Side-chain requirements of a minibinder against a DUF503 domain-containing protein

The site on this DUF503 domain-containing protein posed a problem of mixed chemistry. Where a helix lay beside a strand, methionines and other nonpolar residues were interspersed with glutamates, arginines and a lysine. Covering such a surface can shield nonpolar atoms from water, but it also takes water away from the polar groups among them.

The target sequence was: MRMWRSYESPVFGILMLEIKVQGAKSLKDRRQVFRSLQTLLRKRWNVSVTDLGPSGSWSDLAMAVGIVGSSFDSVEDTLSDVMRFLNMKEELSEFSIVRMKREVEKYDVF

The starting minibinder, 89 residues long, was: MAERRRERLRVGRHRLTVVLEAISGPGPRGNELYFVRYAVDDAPPFEFFAKRRRGRLTFLPSDRREDLPPAEAEELLAAARAAVERLLR

In each round a script made one replacement in the template, meaning the best design up to that point. All structures were modelled, and every effect on binding described here came from a computed assessment of the interface rather than from a measurement.

The first round, Pro28Val in a binder loop, scored about level with the starting design. The proline had rested against target Met88, whereas valine only grazed target Glu91, and binder Ile23 gained packing against target Arg84. The Met88 contact appeared to be either dispensable or compensated, and proline was kept.

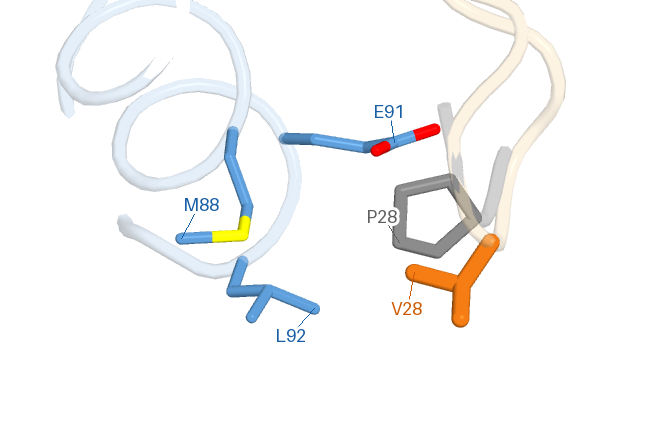
Pro28Val, with the old side chain in gray, the new one in orange, and target Met88, Glu91 and Leu92 in blue. In every panel, a dashed line is a polar contact in that particular model; the discussion ignores those that don't recur across predictions.

Ser24Glu, in the binder's second strand, scored far below the template. Serine had fitted against target Arg84 and Asn87 and hydrogen bonded to the latter. With glutamate, the complex could not be modelled reliably. The longer, charged side chain may have lacked room against the helix, despite the nearby arginine.

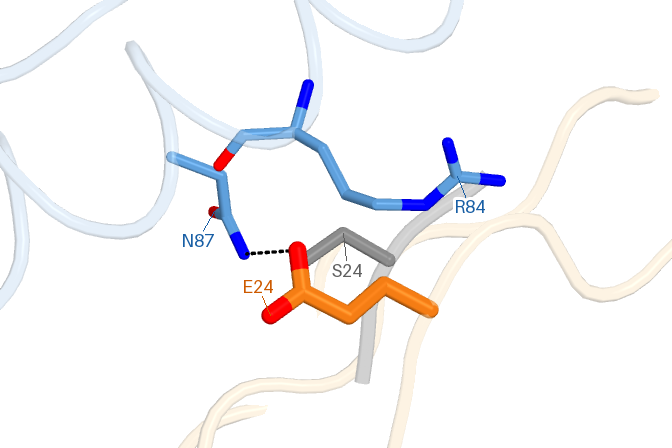
Ser24Glu beside target Arg84 and Asn87.

Leu33Trp, in the third strand, was predicted to diminish binding greatly. Leucine had touched target Met83, Asn87 and Met100, spanning helix and strand. The variant had no dependable placement on the target, so its contacts were unknown, but the indole ring was plausibly too large for that space.

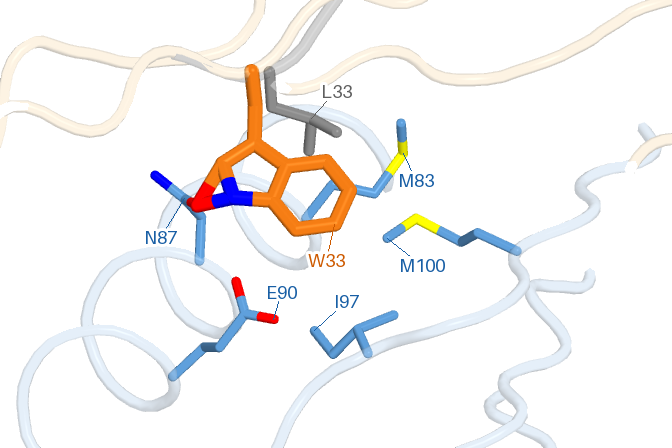
Leu33Trp among target Met83, Asn87, Glu90, Ile97 and Met100.

Further along that strand, Phe35Glu left the score essentially unchanged. Aromatic packing against target Arg102 gave way to a salt bridge. Binder Glu47 also paired with that arginine, while binder Phe49 lost contact with it. Charge pairing apparently repaid the lost packing and no more, so phenylalanine stayed.

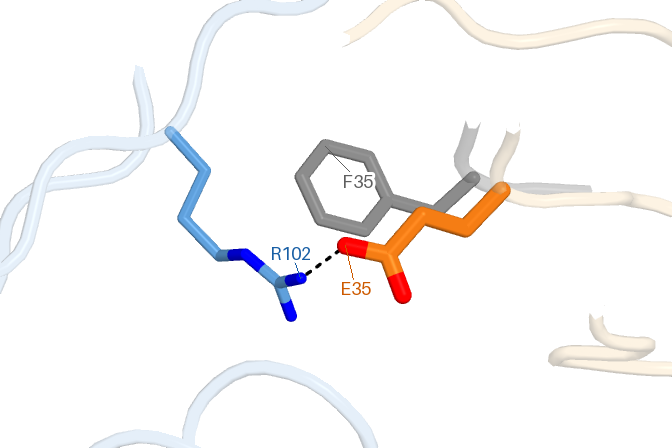
Phe35Glu next to target Arg102.

Glu47Gln, in the fourth strand, scored above the template and was carried forward. Glutamate had scarcely reached target Arg102, but glutamine lay against target Lys101 and Arg102 and hydrogen bonded to the Arg102 backbone. An amide can donate a hydrogen bond, unlike a carboxylate, and costs less to remove from water. These advantages may have outweighed the packing lost between binder Phe49 and target Arg102 and between binder Leu60 and target Met100.

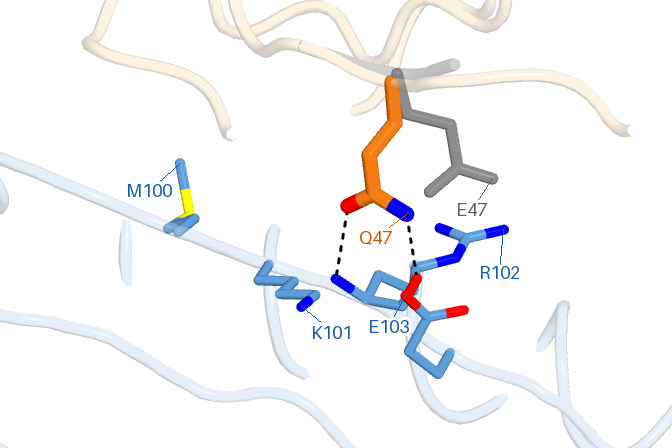
Glu47Gln alongside target Met100, Lys101, Arg102 and Glu103.

On the new template, Pro28Lys made no appreciable difference to predicted binding. Proline had only brushed target Glu91 and Leu92 in this model, and lysine found no lasting partner. Binder Ser24 lost its packing and binder Arg29 its backbone hydrogen bond to Glu91, and the contacts did not reveal why these losses were tolerated. Proline was again retained.

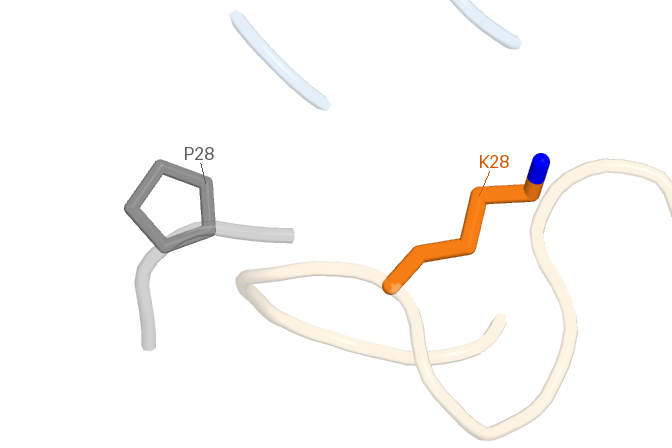
Pro28Lys, with the old binder superimposed on the new pose and no target residue near enough to draw.

Asn31Glu, in the third strand, was far inferior by the score. Asparagine had hydrogen bonded to target Glu91 through both backbone and side chain. Glutamate kept the backbone bond and the packing but placed a negative charge beside target Glu90 and Glu91, and binder Gly30 lost its backbone bond to Glu91. Repulsion between the carboxylates was the likely cause.

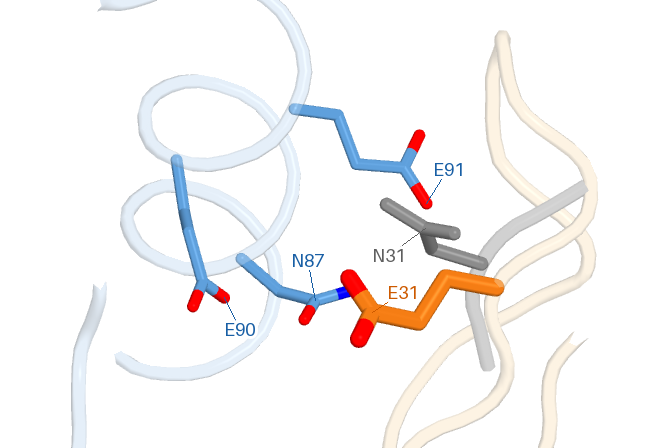
Asn31Glu facing target Asn87, Glu90 and Glu91.

At the same position, Asn31Gln was predicted to boost binding and entered the template. Glutamine gave up the side-chain bond to target Glu91 but bonded to target Asn87 and Glu90, while its backbone engaged Asn87 as well as Glu91. Binder Pro28 also settled against target Met88 and Glu91. The extra methylene presumably let a neutral amide reach new partners without the repulsion that glutamate had met.

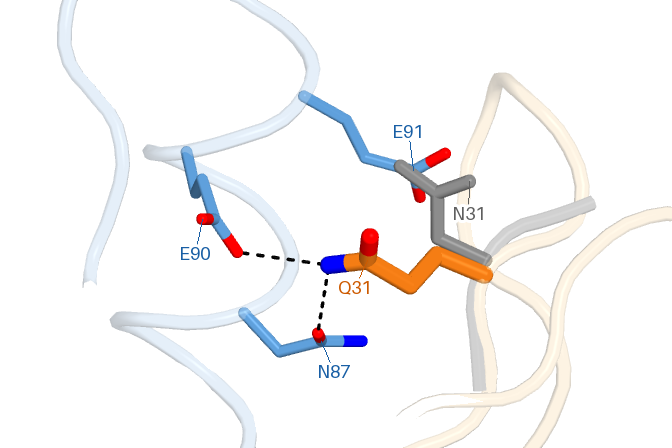
Asn31Gln with target Asn87, Glu90 and Glu91.

Ala43Arg scored on a par with the template and was not adopted. Neither residue made sustained contact with the target from this binder loop, which probably left the added charge in solvent.

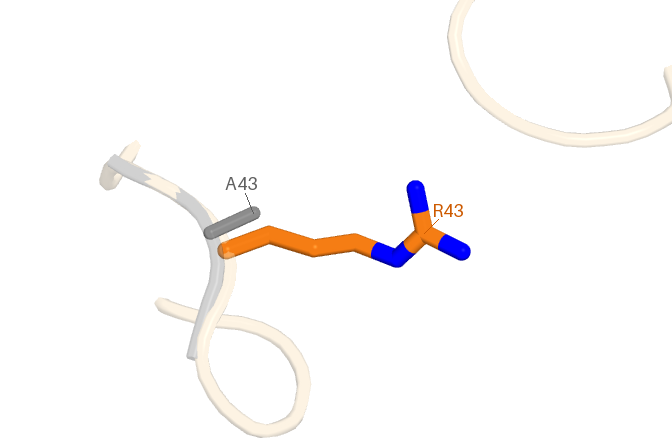
Ala43Arg, with no target residue close enough to be shown.

Gln31Lys scored below the template. Lysine preserved the backbone bonds to target Asn87 and Glu91 and formed a salt bridge with target Glu90, but the amide's hydrogen bonds to Asn87 and Glu90 were gone. A complementary charge thus seemed less useful here than a group able both to donate and to accept.

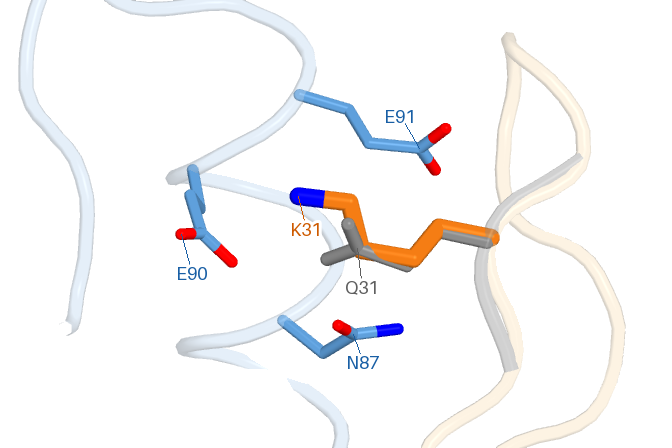
Gln31Lys near target Asn87, Glu90 and Glu91.

Phe49Lys, in the fourth strand, was predicted to diminish binding sharply. The ring had covered target Met83, Met100 and Lys101. Lysine retained only Met100 of these and paired with target Glu90. Although binder Phe35 now reached Met83, binder Ile23, Leu33 and Arg37 lost their respective contacts with target Ser80, Met100 and Glu76, and binder Arg4 approached the like-charged target Arg102. The new salt bridge appeared a poor substitute for nonpolar cover over the methionines.

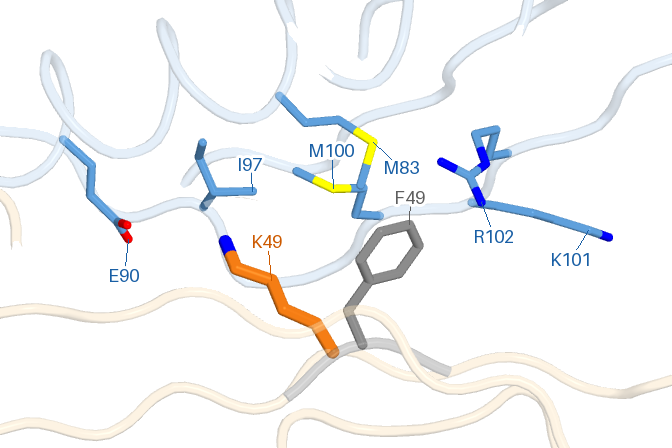
Phe49Lys amid target Met83, Glu90, Ile97, Met100, Lys101 and Arg102.

With Leu60Met, in a binder loop, the score hardly moved. Leucine had touched only target Val98, while methionine extended to target Arg99 and Met100 as well. The wider contact brought no evident benefit, and leucine remained.

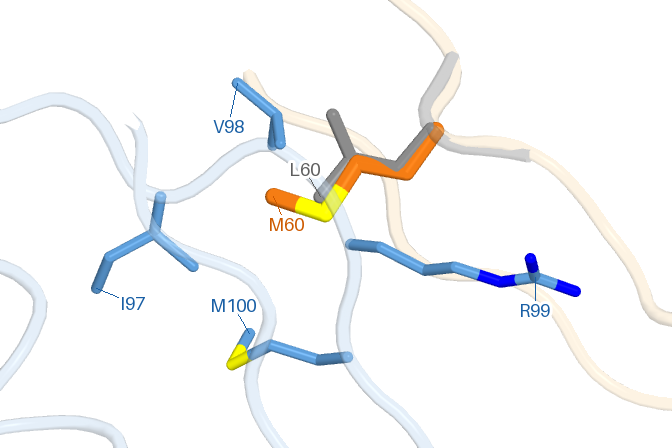
Leu60Met beside target Ile97, Val98, Arg99 and Met100.

Gln47Pro was inferior to the template by the score. Proline maintained neither the packing against target Lys101 and Arg102 nor the bond to the Arg102 backbone. Binder Arg4 lost a salt bridge to target Glu76, and binder Leu60 and Asp63 lost packing against target Val98 and Lys101, respectively. Removal of the amide probably mattered, and proline may also have distorted the strand.

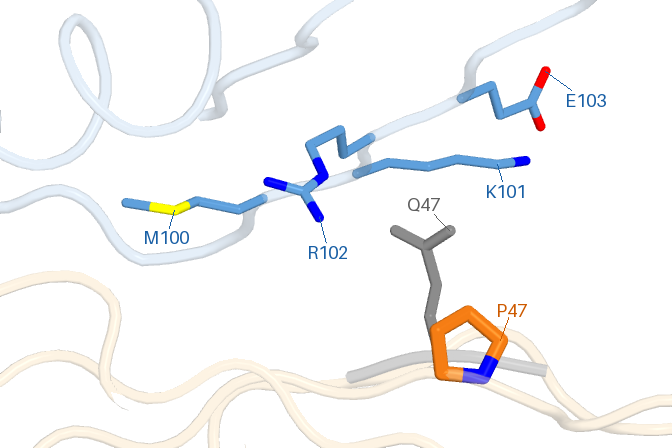
Gln47Pro opposite target Met100, Lys101, Arg102 and Glu103.

Glu21Pro, in the second strand, scored far below the template. Glutamate had formed a salt bridge with target Arg102, and the variant yielded no trustworthy model of the complex. Proline both removes the charge and lacks the backbone NH used in strand pairing, so either effect could have been responsible.

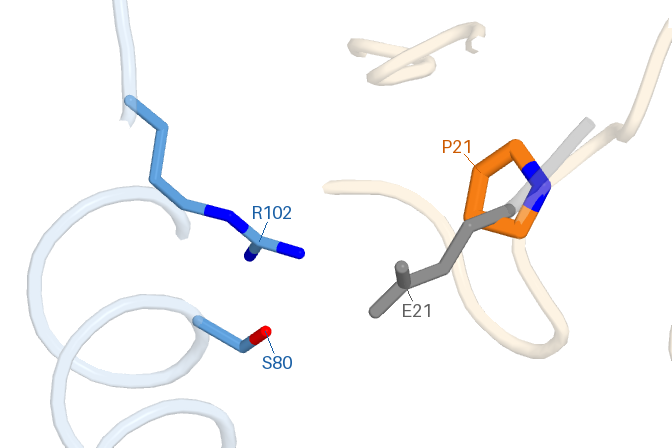
Glu21Pro, with the variant superimposed on the earlier design's pose, near target Ser80 and Arg102.

Leu60Ile left predicted binding much as it was and was set aside. Like methionine, isoleucine added target Arg99 and Met100 to the Val98 contact, and binder Pro61 and Ser62 gained hydrogen bonds to the Met100 backbone. Losses elsewhere may have cancelled this, since binder Arg4, Pro28 and Lys51 gave up interactions with target Glu76, Glu91 and Ile97, respectively.

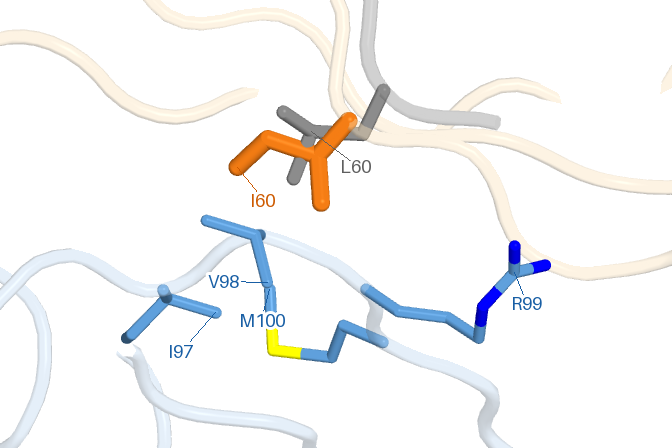
Leu60Ile along target Ile97, Val98, Arg99 and Met100.

Gln47Trp was greatly inferior by the score. Despite its size, tryptophan made no persistent contact where glutamine had engaged target Lys101 and Arg102. Binder Arg4 and Leu60 also parted from target Glu76 and Val98, respectively. This again suggested a role for the amide, although the contacts did not explain why tryptophan fared worse than proline.

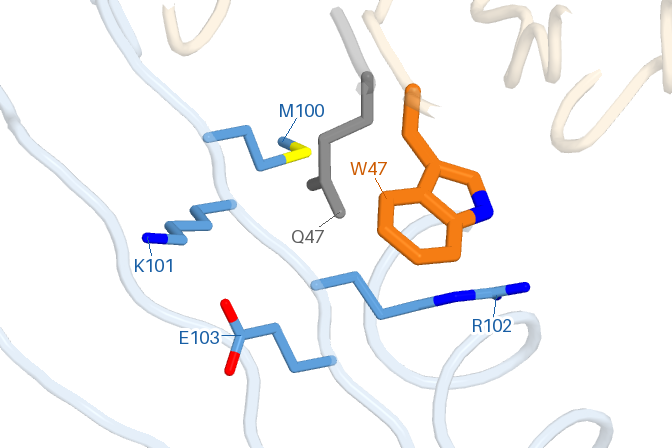
Gln47Trp with target Met100, Lys101, Arg102 and Glu103.

Ser24Gly was predicted to diminish binding severely. Glycine lacked the hydroxyl that had bonded to target Asn87 and only skimmed that residue and target Arg84. The links from binder Arg4 to target Glu76 and from binder Gly30 to target Glu91 also disappeared. Together with Ser24Glu, this implied a need for a small, hydrogen-bonding side chain.

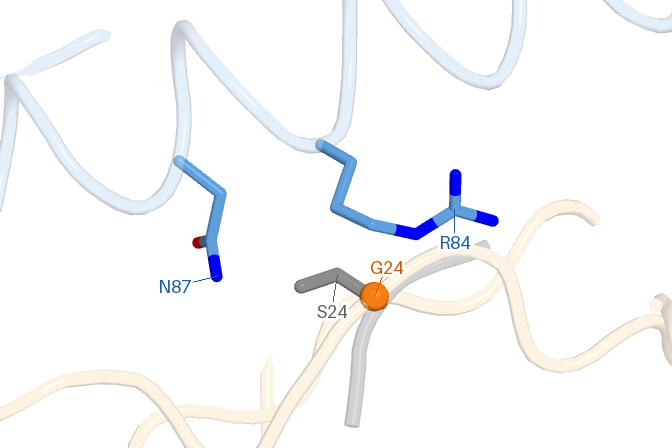
Ser24Gly next to target Arg84 and Asn87.

Phe35Tyr was superior by the score, and the variant became the template. Tyrosine lay against target Arg102 as phenylalanine had, with no hydrogen bond to the target evident for its hydroxyl. Binder Phe49 regained Arg102 and the backbone of binder Gly27 bonded to target Glu91. Binder Arg37 lost its salt bridge to target Glu76 but also escaped the like charge of Arg102. The benefit may therefore have been indirect.

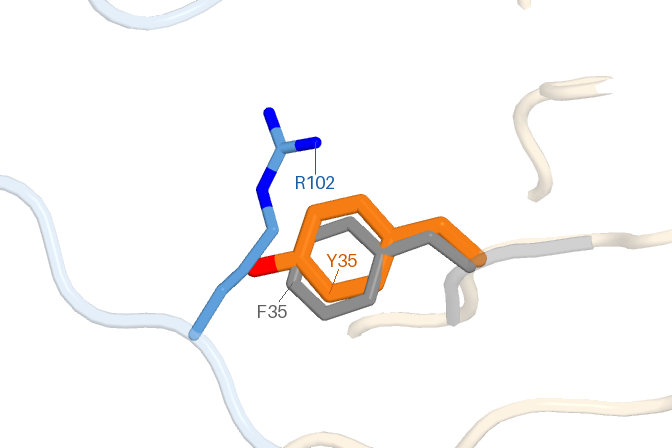
Phe35Tyr beside target Arg102.

Met1Asn, at the binder's amino terminus, scored about the same as the template and was not kept. Neither residue engaged the target consistently, and the backbone bond from binder Gly27 to target Glu91 vanished without apparent cost.

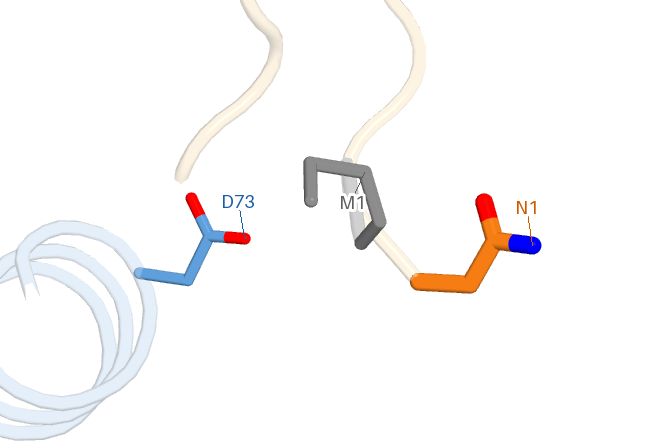
Met1Asn with target Asp73.

The best design overall carried Asn31Gln, Phe35Tyr and Glu47Gln. It scored far above the starting design, and its interface was predicted with confidence. Its sequence was: MAERRRERLRVGRHRLTVVLEAISGPGPRGQELYYVRYAVDDAPPFQFFAKRRRGRLTFLPSDRREDLPPAEAEELLAAARAAVERLLR

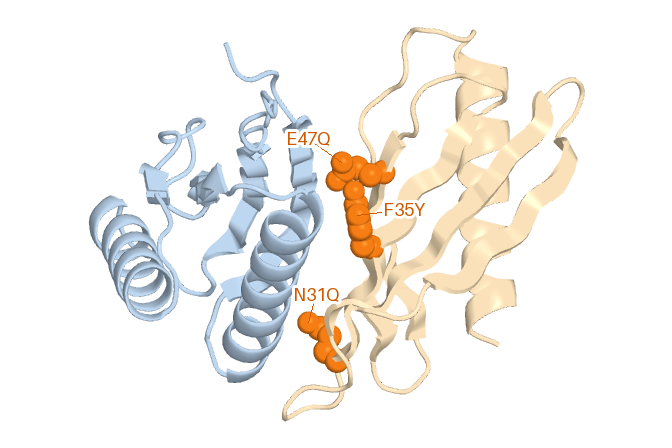
The whole final complex, with the target in pale blue, the binder in pale orange and the side chains that differ from the start as orange spheres.

Taken together, the predictions favored a nonpolar center bordered by neutral hydrogen-bonding groups. Binder Leu33 and Phe49 covered target Met83 and Met100, with binder Ile23 adding to the cover of Met83. Around them, the preferred binder residues were a small serine at position 24 for target Asn87, glutamine at 31 for target Asn87, Glu90 and Glu91, glutamine at 47 for the backbone of target Arg102, and tyrosine at 35 against that arginine. The backbone of binder loop residues 27 to 30 also engaged Glu91. Binder Arg4, Lys51 and Asp63 supplied salt bridges, though these residues were never varied, while binder positions 1, 28, 43 and 60 were indifferent to the replacements tried.

The predictions disfavored tryptophan at binder positions 33 and 47, proline at strand positions 21 and 47, glutamate or glycine at 24, a charge of either sign at 31, and lysine in place of the ring at 49. No replacement that formed a new salt bridge scored above its template, whereas each predicted gain came from a modest change to an uncharged polar side chain.